Design review of a minibinder against the putative methyltransferase YcgJ

The starting design is a 66-residue minibinder with two helices joined by a loop, and it has no reliable placement on its target, the putative methyltransferase YcgJ from Eubacteriales. All structures and binding effects here are model predictions, and experiments might show something different.

Target sequence: MNNHKFDVKKLEKLNNPKRLESLNLDLLIKELNLPSNSTLVDIGTGTGFFAEAILRKIPDATCFGFDISKEMINWTTENRVPKLDSRFSVKLMTENEIPVEENFADLVFIIAVYHELDNPMLLLKEVKRILKPNGKLLICDWKEGAHHHFVKKEDILNHLTKSNFKNIKEIDASEPFLCLISSL

Starting design: EELTPEEKQQERDYMSFLQAPAKFNVLAKRLVETGGGDMTAADYEEMIKLAEEMVKKLKKLKKAAQ

Predicted starting complex, target first:
């Protein structure tokens, strides 16, 4: 079975280049100010679309993508990973457990996935575990009114505060997306 | 379907191992492509550090595979 052969429209939607037009990655990367040779983690990587876009802008970075969908991991392993010259690896995760050691990542990013989380506080605890002490978290997701699957800013701010994330900063990098950077 | 604690740790070890080779490969490609023309002493020191990490992590993976 070709992964997602029966789901051609979903793949076209996930891989639509217009998704990049709605998100100013150059501004986000500038604000993140990542160290050389950064390790990145993409939670809910899907087809690896945003991971590839970010990797192409940070040529010395490496990225590890995780998703709960075996179908997504299979497709991305066959179709995205080979294009990125060993700079992108993907693996299946469970809802609240990321299969890497603590102090692993310089950046964890969650793009268009946060609204799907059943227990954001548990995932944020796992994010804290895998982030290096100077690591950063990027959350980008639909503003209220921009999509029927959206996030409320006050909810995310409350989750980050209760999880003891600090230096929470909103970056005006998207019309439809709320974009928040925070650190430990 | 559910992984045992040992299998989860093996996955973590494998993913953690991939970090050092991935970073080393980025620097190694630059060294090969430029013939060392844009490599600094700091770049070589980073490659040495990553090589030492790879040895350490490979020993751990070898032990877990036995």
């Amino acid at each position: 079975m070709n992964n997602h052969k029966f789901d051609v429209k979903k793949l076209e939607k996930l891989n639509n280049p217009k998704r990049l037009e709605s998100l100013n990655l150059d501004l986000l990367i500038k604000e993140l100010n990542l160290p050389s040779n950064s390790t990145l983690v993409d939670i809910g990587t899907g087809t690896g679309f945003f991971a590839e876009a970010i990797l192409r802008k940070i040529p010395d970075a490496t990225c590890f993508g995780f998703d709960i969908s075996k179908e997504m991991i299979n497709w991305t392993t066959e179709n995205r990973v080979p294009k990125l010259d060993s700079r992108f690896s993907v693996k299946l995760m469970t809802e609240n457990e990321i299969p890497v050691e603590e102090n692993f990542a310089d950046l964890v990013f969650i793009i268009a996935v946060y609204h799907e989380l059943d227990n954001p506080m548990l995932l944020l605890k796992e994010v804290k575990r895998i982030l290096k002490p100077n690591g950063k978290l990027l959350i980008c997701d639909w503003k209220e009114g921009a999509h029927h699957h959206f996030v409320k800013k006050e909810d995310i701010l409350n989750h980050l505060t209760k999880s003891n994330f600090k230096n929470i900063k909103e970056i005006d990098a998207s019309e439809p997306f709320l974009c928040l950077i925070s650190s430990l | 379907e559910e992984l045992t604690p040992e299998e989860k740790q093996q996955e973590r070890d494998y993913m953690s191992f991939l970090q050092a080779p991935a970073k080393f490969n980025v620097l190694a490609k630059r060294l090969v492509e430029t013939g060392g023309g844009d490599m600094t002493a700091a770049d070589y020191e980073e490659m040495i550090k990553l090589a030492e990490e790879m040895v350490k992590k490979l020993k751990k993976l070898k032990k877990a595979a036995q």

Every mutation is on the binder. Each candidate is built from the current lead, initially the starting design, and compared with it.

The first candidate changes methionine 15 to glycine, leucine 18 to glutamate and valine 26 to methionine, all in the first helix and without assignable contacts. Relative to the current lead, the set is predicted to disfavor complex formation and is dropped. The placement stays uncertain, so contacts cannot explain why.

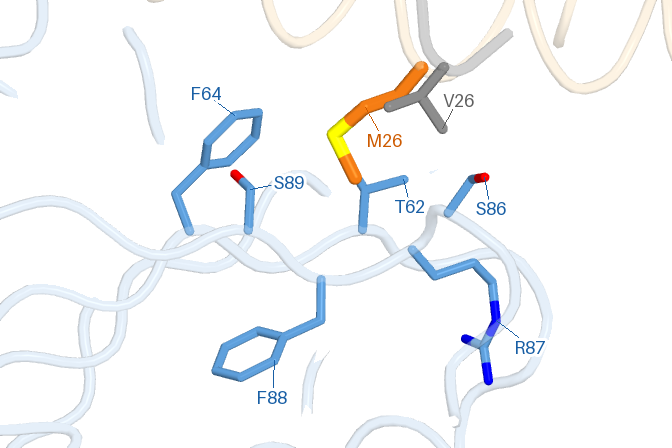
Valine 26 to methionine near target Thr62 and Arg87, with the old binder laid onto the new pose, the old side chain gray, the new orange and target residues blue. Throughout, dashed lines are the polar contacts of just the one model drawn; the text counts only contacts that most of the models share.

Leucine 18 to histidine is evaluated alone for its effect on binding, and the predicted call is unfavorable. Leu18 stays. The binder still has no settled position, though this site may prefer a nonpolar side chain.

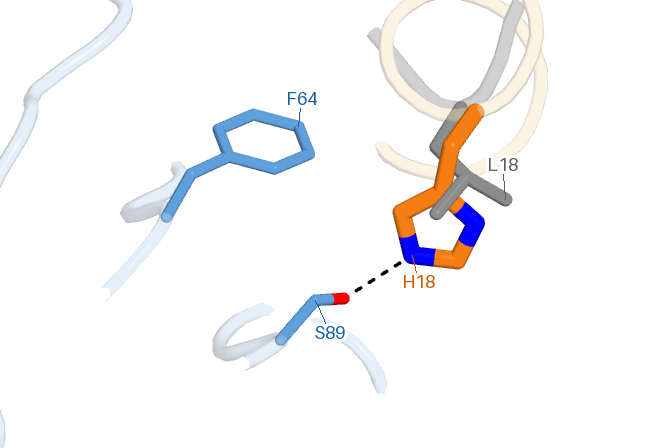
Leucine 18 to histidine beside target Phe64 and Ser89.

The next candidate changes alanine 22 to glutamate, at a first-helix position with no established partner. With this applied, predicted binding is reduced, and the lead stands. No dependable pose emerges to show what the carboxylate would meet.

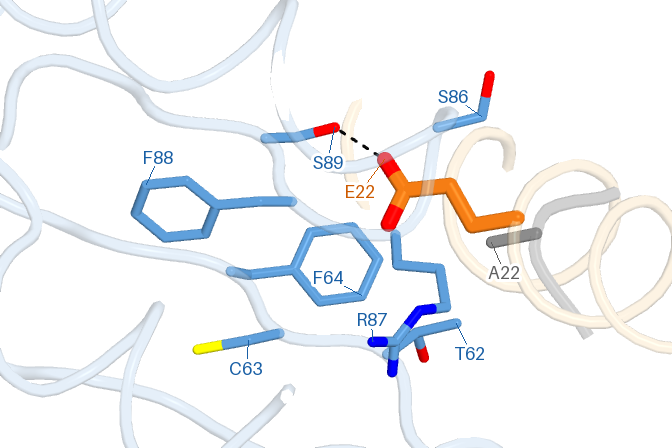
Alanine 22 to glutamate near target Thr62, Phe64 and Arg87.

Earlier in the same unplaced helix, a candidate combines glutamate 11 to leucine, arginine 12 to serine and serine 16 to alanine. The computed consequence is weakened binding, so none is kept. Two charges and a hydroxyl are gone, but the pose is too uncertain to say which loss matters.

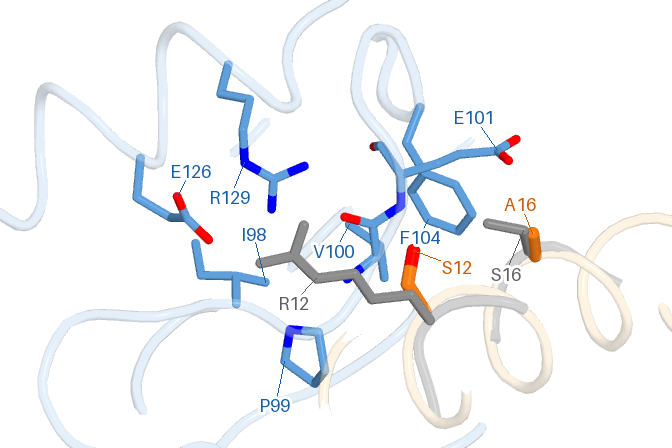
Arginine 12 to serine and serine 16 to alanine near target Val100 and Glu101.

Alanine 22 to methionine lengthens a small side chain that has no defined contacts. Relative to the current lead, it is predicted to favor complex formation strongly, and it becomes the lead. The binder now has a definite pose, with Met22 resting against target Thr62, Phe64, Arg87, Phe88 and Ser89, a patch formed mostly by strands. The flexible, nonpolar chain probably fills space that alanine cannot reach, without the cost of burying glutamate's charge.

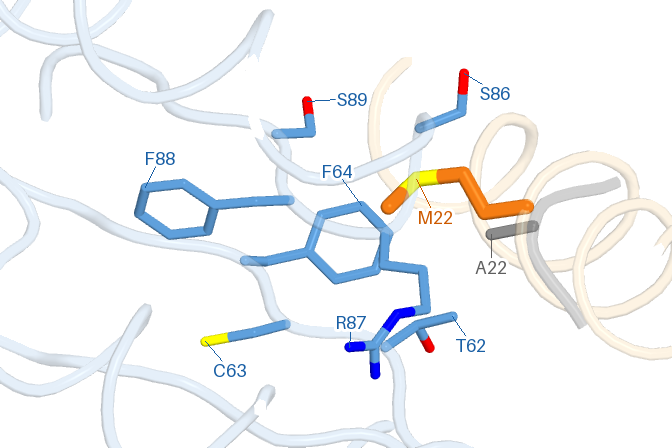
Alanine 22 to methionine among target Thr62, Phe64, Arg87 and Phe88.

Aspartate 38 to alanine in the loop comes with leucine 50 to aspartate and glutamate 53 to threonine in the second helix. None of the old residues consistently touches the target. The predicted call on binding is favorable, and all three carry forward. The new residues make no lasting contact either. Elsewhere, binder Arg12, Leu27 and Lys29 gain packing against target Glu101, Asn37 and Asp85 respectively, while other contacts lapse. The benefit may be indirect and cannot be assigned to one mutation.

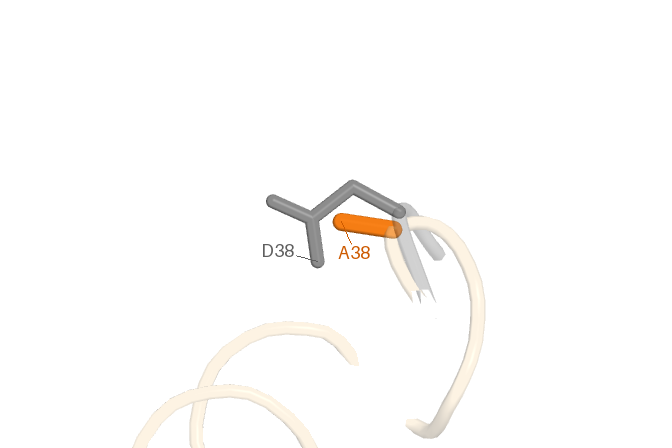
Aspartate 38 to alanine, with no target residue near enough to draw.

Another candidate changes arginine 12 to glutamate, serine 16 to histidine and glutamine 19 to methionine. Arg12 lies against target Pro99, Val100 and Glu101, and Ser16 hydrogen bonds to that glutamate's backbone. Gln19 packs against target Phe64 and Phe104 and hydrogen bonds to target Thr39 and the Phe104 backbone. With these mutations applied, predicted binding is greatly reduced, and they are discarded. The pose becomes unreliable, perhaps partly because methionine cannot reproduce glutamine's hydrogen bonds.

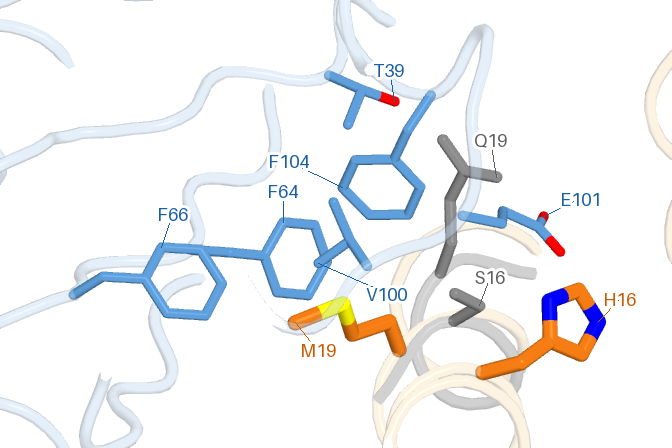
Glutamine 19 to methionine and serine 16 to histidine near target Thr39, Glu101 and Phe104.

Arginine 12 to glutamate also appears with methionine 22 to isoleucine and glutamate 46 to leucine. Arg12 and Met22 both sit in the interface, while Glu46, in the second helix, only grazes target Asn37. The expected consequence is much weaker binding, leaving the lead unchanged. No clear pose survives. Branched isoleucine may fit the methionine site poorly, but the charge reversal at position 12 could equally be responsible.

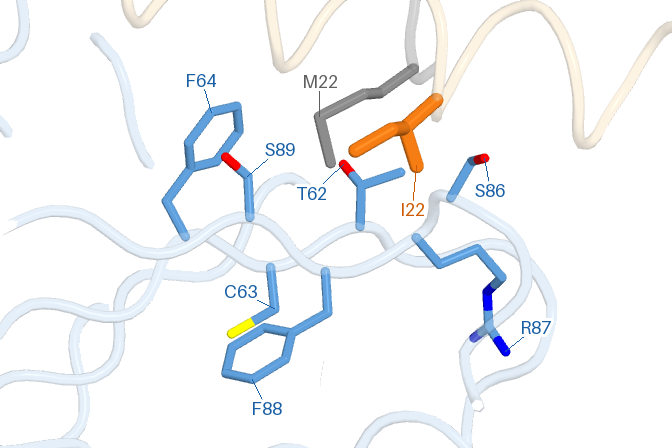
Methionine 22 to isoleucine near target Thr62 and Phe64, with the variant laid onto the earlier design's pose.

Methionine 22 to glycine, made alone, removes the side chain lying on the patch around target Phe64 and Phe88. Relative to the current lead, it is predicted to disfavor complex formation strongly, so Met22 stays. The binder loses its defined placement, which supports an anchoring role for methionine, although glycine may also loosen the helix.

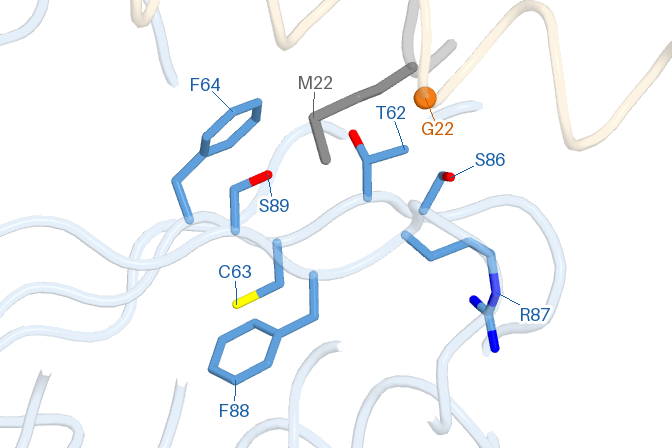
Methionine 22 to glycine beside target Phe64, Arg87 and Phe88.

At the same patch, methionine 22 to arginine is evaluated with valine 32 to isoleucine and glutamate 45 to lysine, both at positions lacking regular target contact. The predicted call on binding is unfavorable, and the set is dropped. Arg22 touches target Thr62 and Ser86 and hydrogen bonds to target Ser89 and the Ser86 backbone, but misses both phenylalanines. The polar bonds apparently do not repay the lost nonpolar packing.

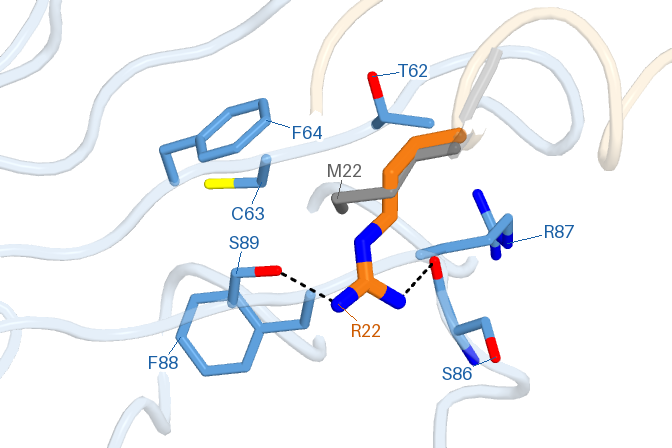
Methionine 22 to arginine near target Thr62, Ser86 and Ser89.

The following candidate changes glutamate 11 to tyrosine, methionine 15 to phenylalanine and glutamine 19 to histidine. Glu11 forms a salt bridge with target Lys91, Met15 lies against target Phe64 and Lys91, and Gln19 links target Thr39 and Phe104. With these applied, modelled binding is sharply reduced, and the lead stands. All three rings find packing, and His19 keeps the bond to target Thr39, but the salt bridge and the bond to the target's Phe104 backbone disappear. Those specific polar pairings may be worth more than added bulk.

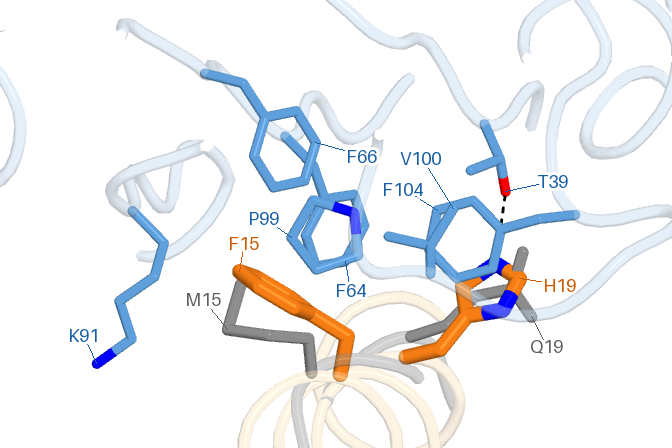
Methionine 15 to phenylalanine and glutamine 19 to histidine near target Thr39, Phe64 and Phe104.

Arginine 12 to glycine is combined with leucine 18 to histidine and lysine 23 to isoleucine. Arg12 meets the target loop around Val100, Leu18 touches target Phe64, and Lys23 sits near the like charge of target Lys132. The predicted consequence is greatly weakened binding, and none is retained. The pose is no longer dependable. Any relief of repulsion is probably outweighed by lost packing or a more flexible helix.

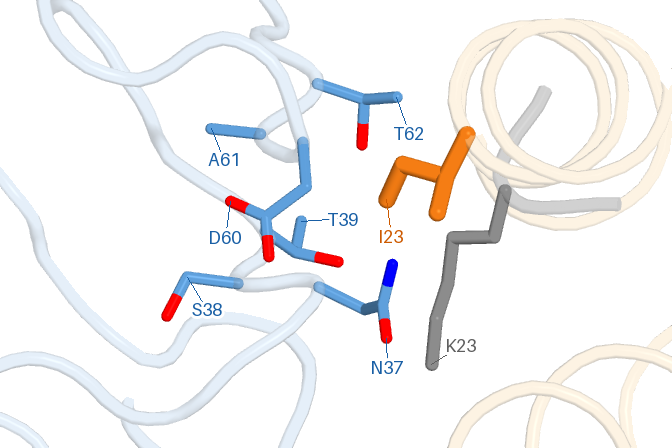
Lysine 23 to isoleucine near target Asn37 and Thr39, with the variant laid onto the earlier design's pose.

Next come glutamate 11 to leucine, methionine 15 to tyrosine and asparagine 25 to serine. Glu11 and Met15 both contact target Lys91, while Asn25 brushes target Asp85 and Ser86. Relative to the current lead, the set seems to disfavor complex formation in the model and is dropped. Leu11 keeps contact with target Pro99 but cannot form the salt bridge, Tyr15 meets target Lys91 and Pro99 but leaves Phe64, and Ser25 has no steady partner. Either of the first two losses could account for the result.

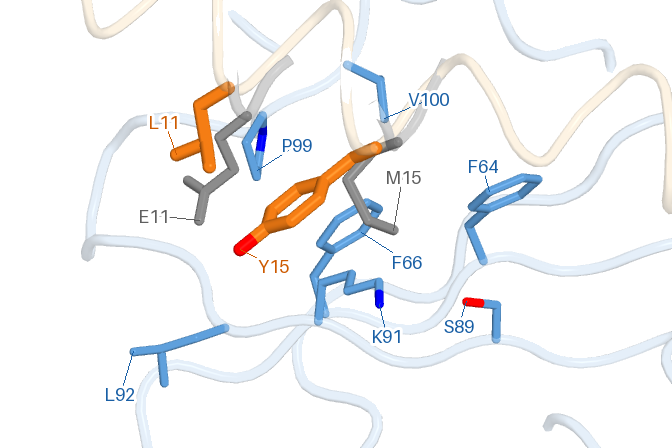
Methionine 15 to tyrosine and glutamate 11 to leucine near target Phe64, Lys91 and Pro99.

Serine 16 to lysine replaces the small residue bonded to the backbone of target Glu101. The computed call on binding is unfavorable, so Ser16 remains. Lys16 gains a salt bridge with that glutamate, but the backbone bond goes, as do binder Glu11's bridge to target Lys91 and binder Leu18's contact with target Phe64. The longer side chain may unsettle its neighbors along the helix.

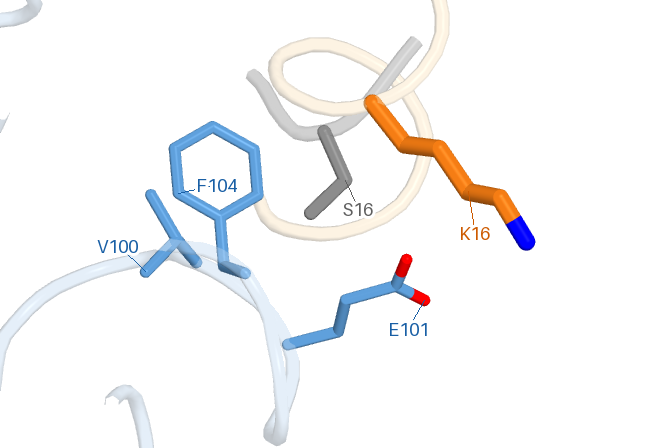
Serine 16 to lysine beside target Val100, Glu101 and Phe104.

Alanine 28 to leucine alters a first-helix position with no persistent target contact. With it applied, predicted binding is enhanced, and this candidate becomes the lead. Leu28 has no regular partner on the target either, and binder Leu27 loses its contact with target Asn37. The contacts do not explain the gain, though leucine might stabilize the binder's own fold.

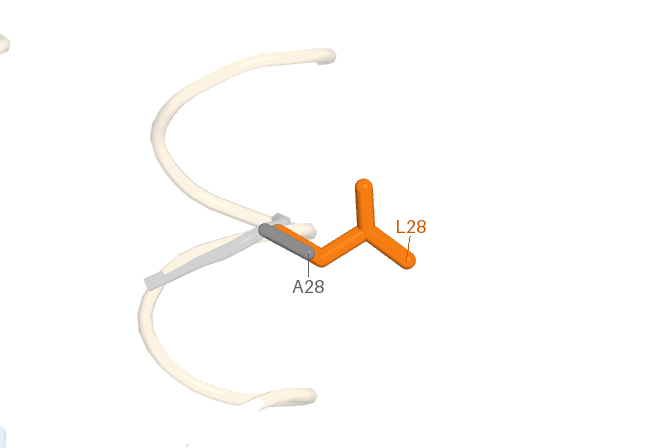
Alanine 28 to leucine, with no target residue within drawing range.

Glutamine 19 to tyrosine exchanges the amide bonded to target Thr39 and the Phe104 backbone for a large ring. The modelled consequence is much weaker binding, and Gln19 stays. Tyr19 packs against target Phe64, Phe66, Val100 and Phe104 but makes neither hydrogen bond. The pose shifts, and binder Glu11 parts from target Lys91. Despite its aromatic surroundings, this site appears to need a precisely placed polar group.

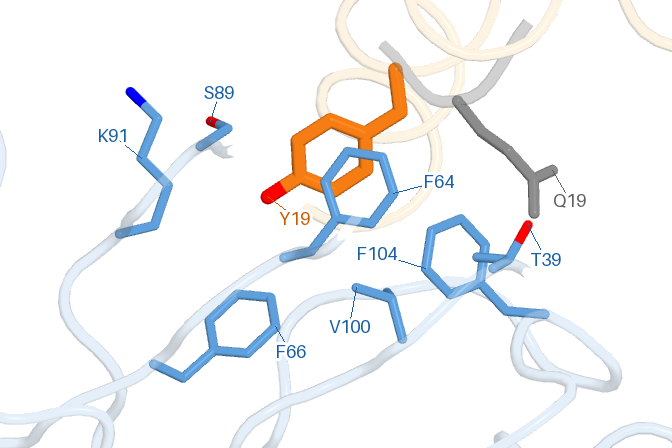
Glutamine 19 to tyrosine among target Thr39, Phe64, Phe66 and Phe104.

Leucine 18 to serine shortens a side chain resting on target Phe64. Relative to the current lead, it is expected to disfavor complex formation and is not kept. Ser18 only skims the ring, and contacts gained elsewhere apparently fail to replace leucine's nonpolar cover.

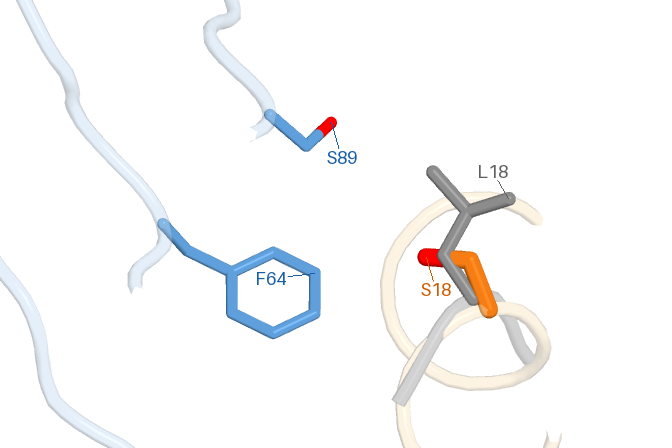
Leucine 18 to serine beside target Phe64 and Ser89.

Proline 21 to lysine and valine 32 to isoleucine in the first helix are evaluated with alanine 41 to valine in the second. None of these positions consistently touches the target. The predicted call on binding is favorable, and all three carry forward. The replacements also lack steady contacts, but binder Met15 now reaches target Val100, and binder Ser16 trades its backbone bond with target Glu101 for a side-chain bond. Removing proline may regularize the helix beside Met22, although no candidate isolates that effect.

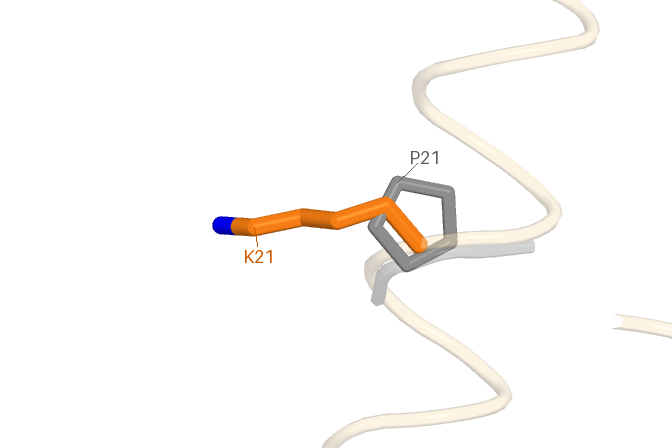
Proline 21 to lysine, with no target residue close enough to show.

This last candidate is the best design overall, with a confident modelled interface and far better predicted binding than the start. It carries the new residues Lys21, Met22, Leu28, Ile32, Ala38, Val41, Asp50 and Thr53.

Final design: EELTPEEKQQERDYMSFLQAKMKFNVLLKRLIETGGGAMTVADYEEMIKDAETMVKKLKKLKKAAQ

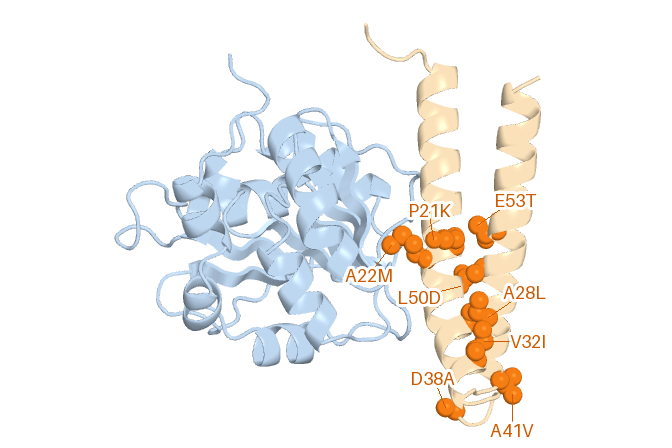
The whole final complex, with the target pale blue, the binder pale orange and side chains that differ from the start as orange spheres.

The predictions favor a binder that lays one helix across the target strands around Phe64. Binder position 22 needs a long, flexible, nonpolar side chain, with methionine the best of those tried. Position 19 favors glutamine, which bonds to both target Thr39 and the Phe104 backbone. Leucine at 18 covers target Phe64, and a small serine at 16 suits target Glu101. Evidence from combined mutations also supports keeping Met15 against the target's phenylalanines, Glu11 paired with target Lys91, and Arg12 along the target loop from Glu97 to Glu101. Binder Lys8, Lys29 and Lys57 add salt bridges to target Glu97, Asp85 and Glu101 respectively, though their value is untested.

The predictions disfavor tiny or charged residues at binder position 22, polar residues at 18, lysine at 16 and rings at 19, even where a replacement adds contacts. Positions away from the interface are worth varying, provided the central nonpolar packing and the hydrogen bonds of Gln19 are preserved.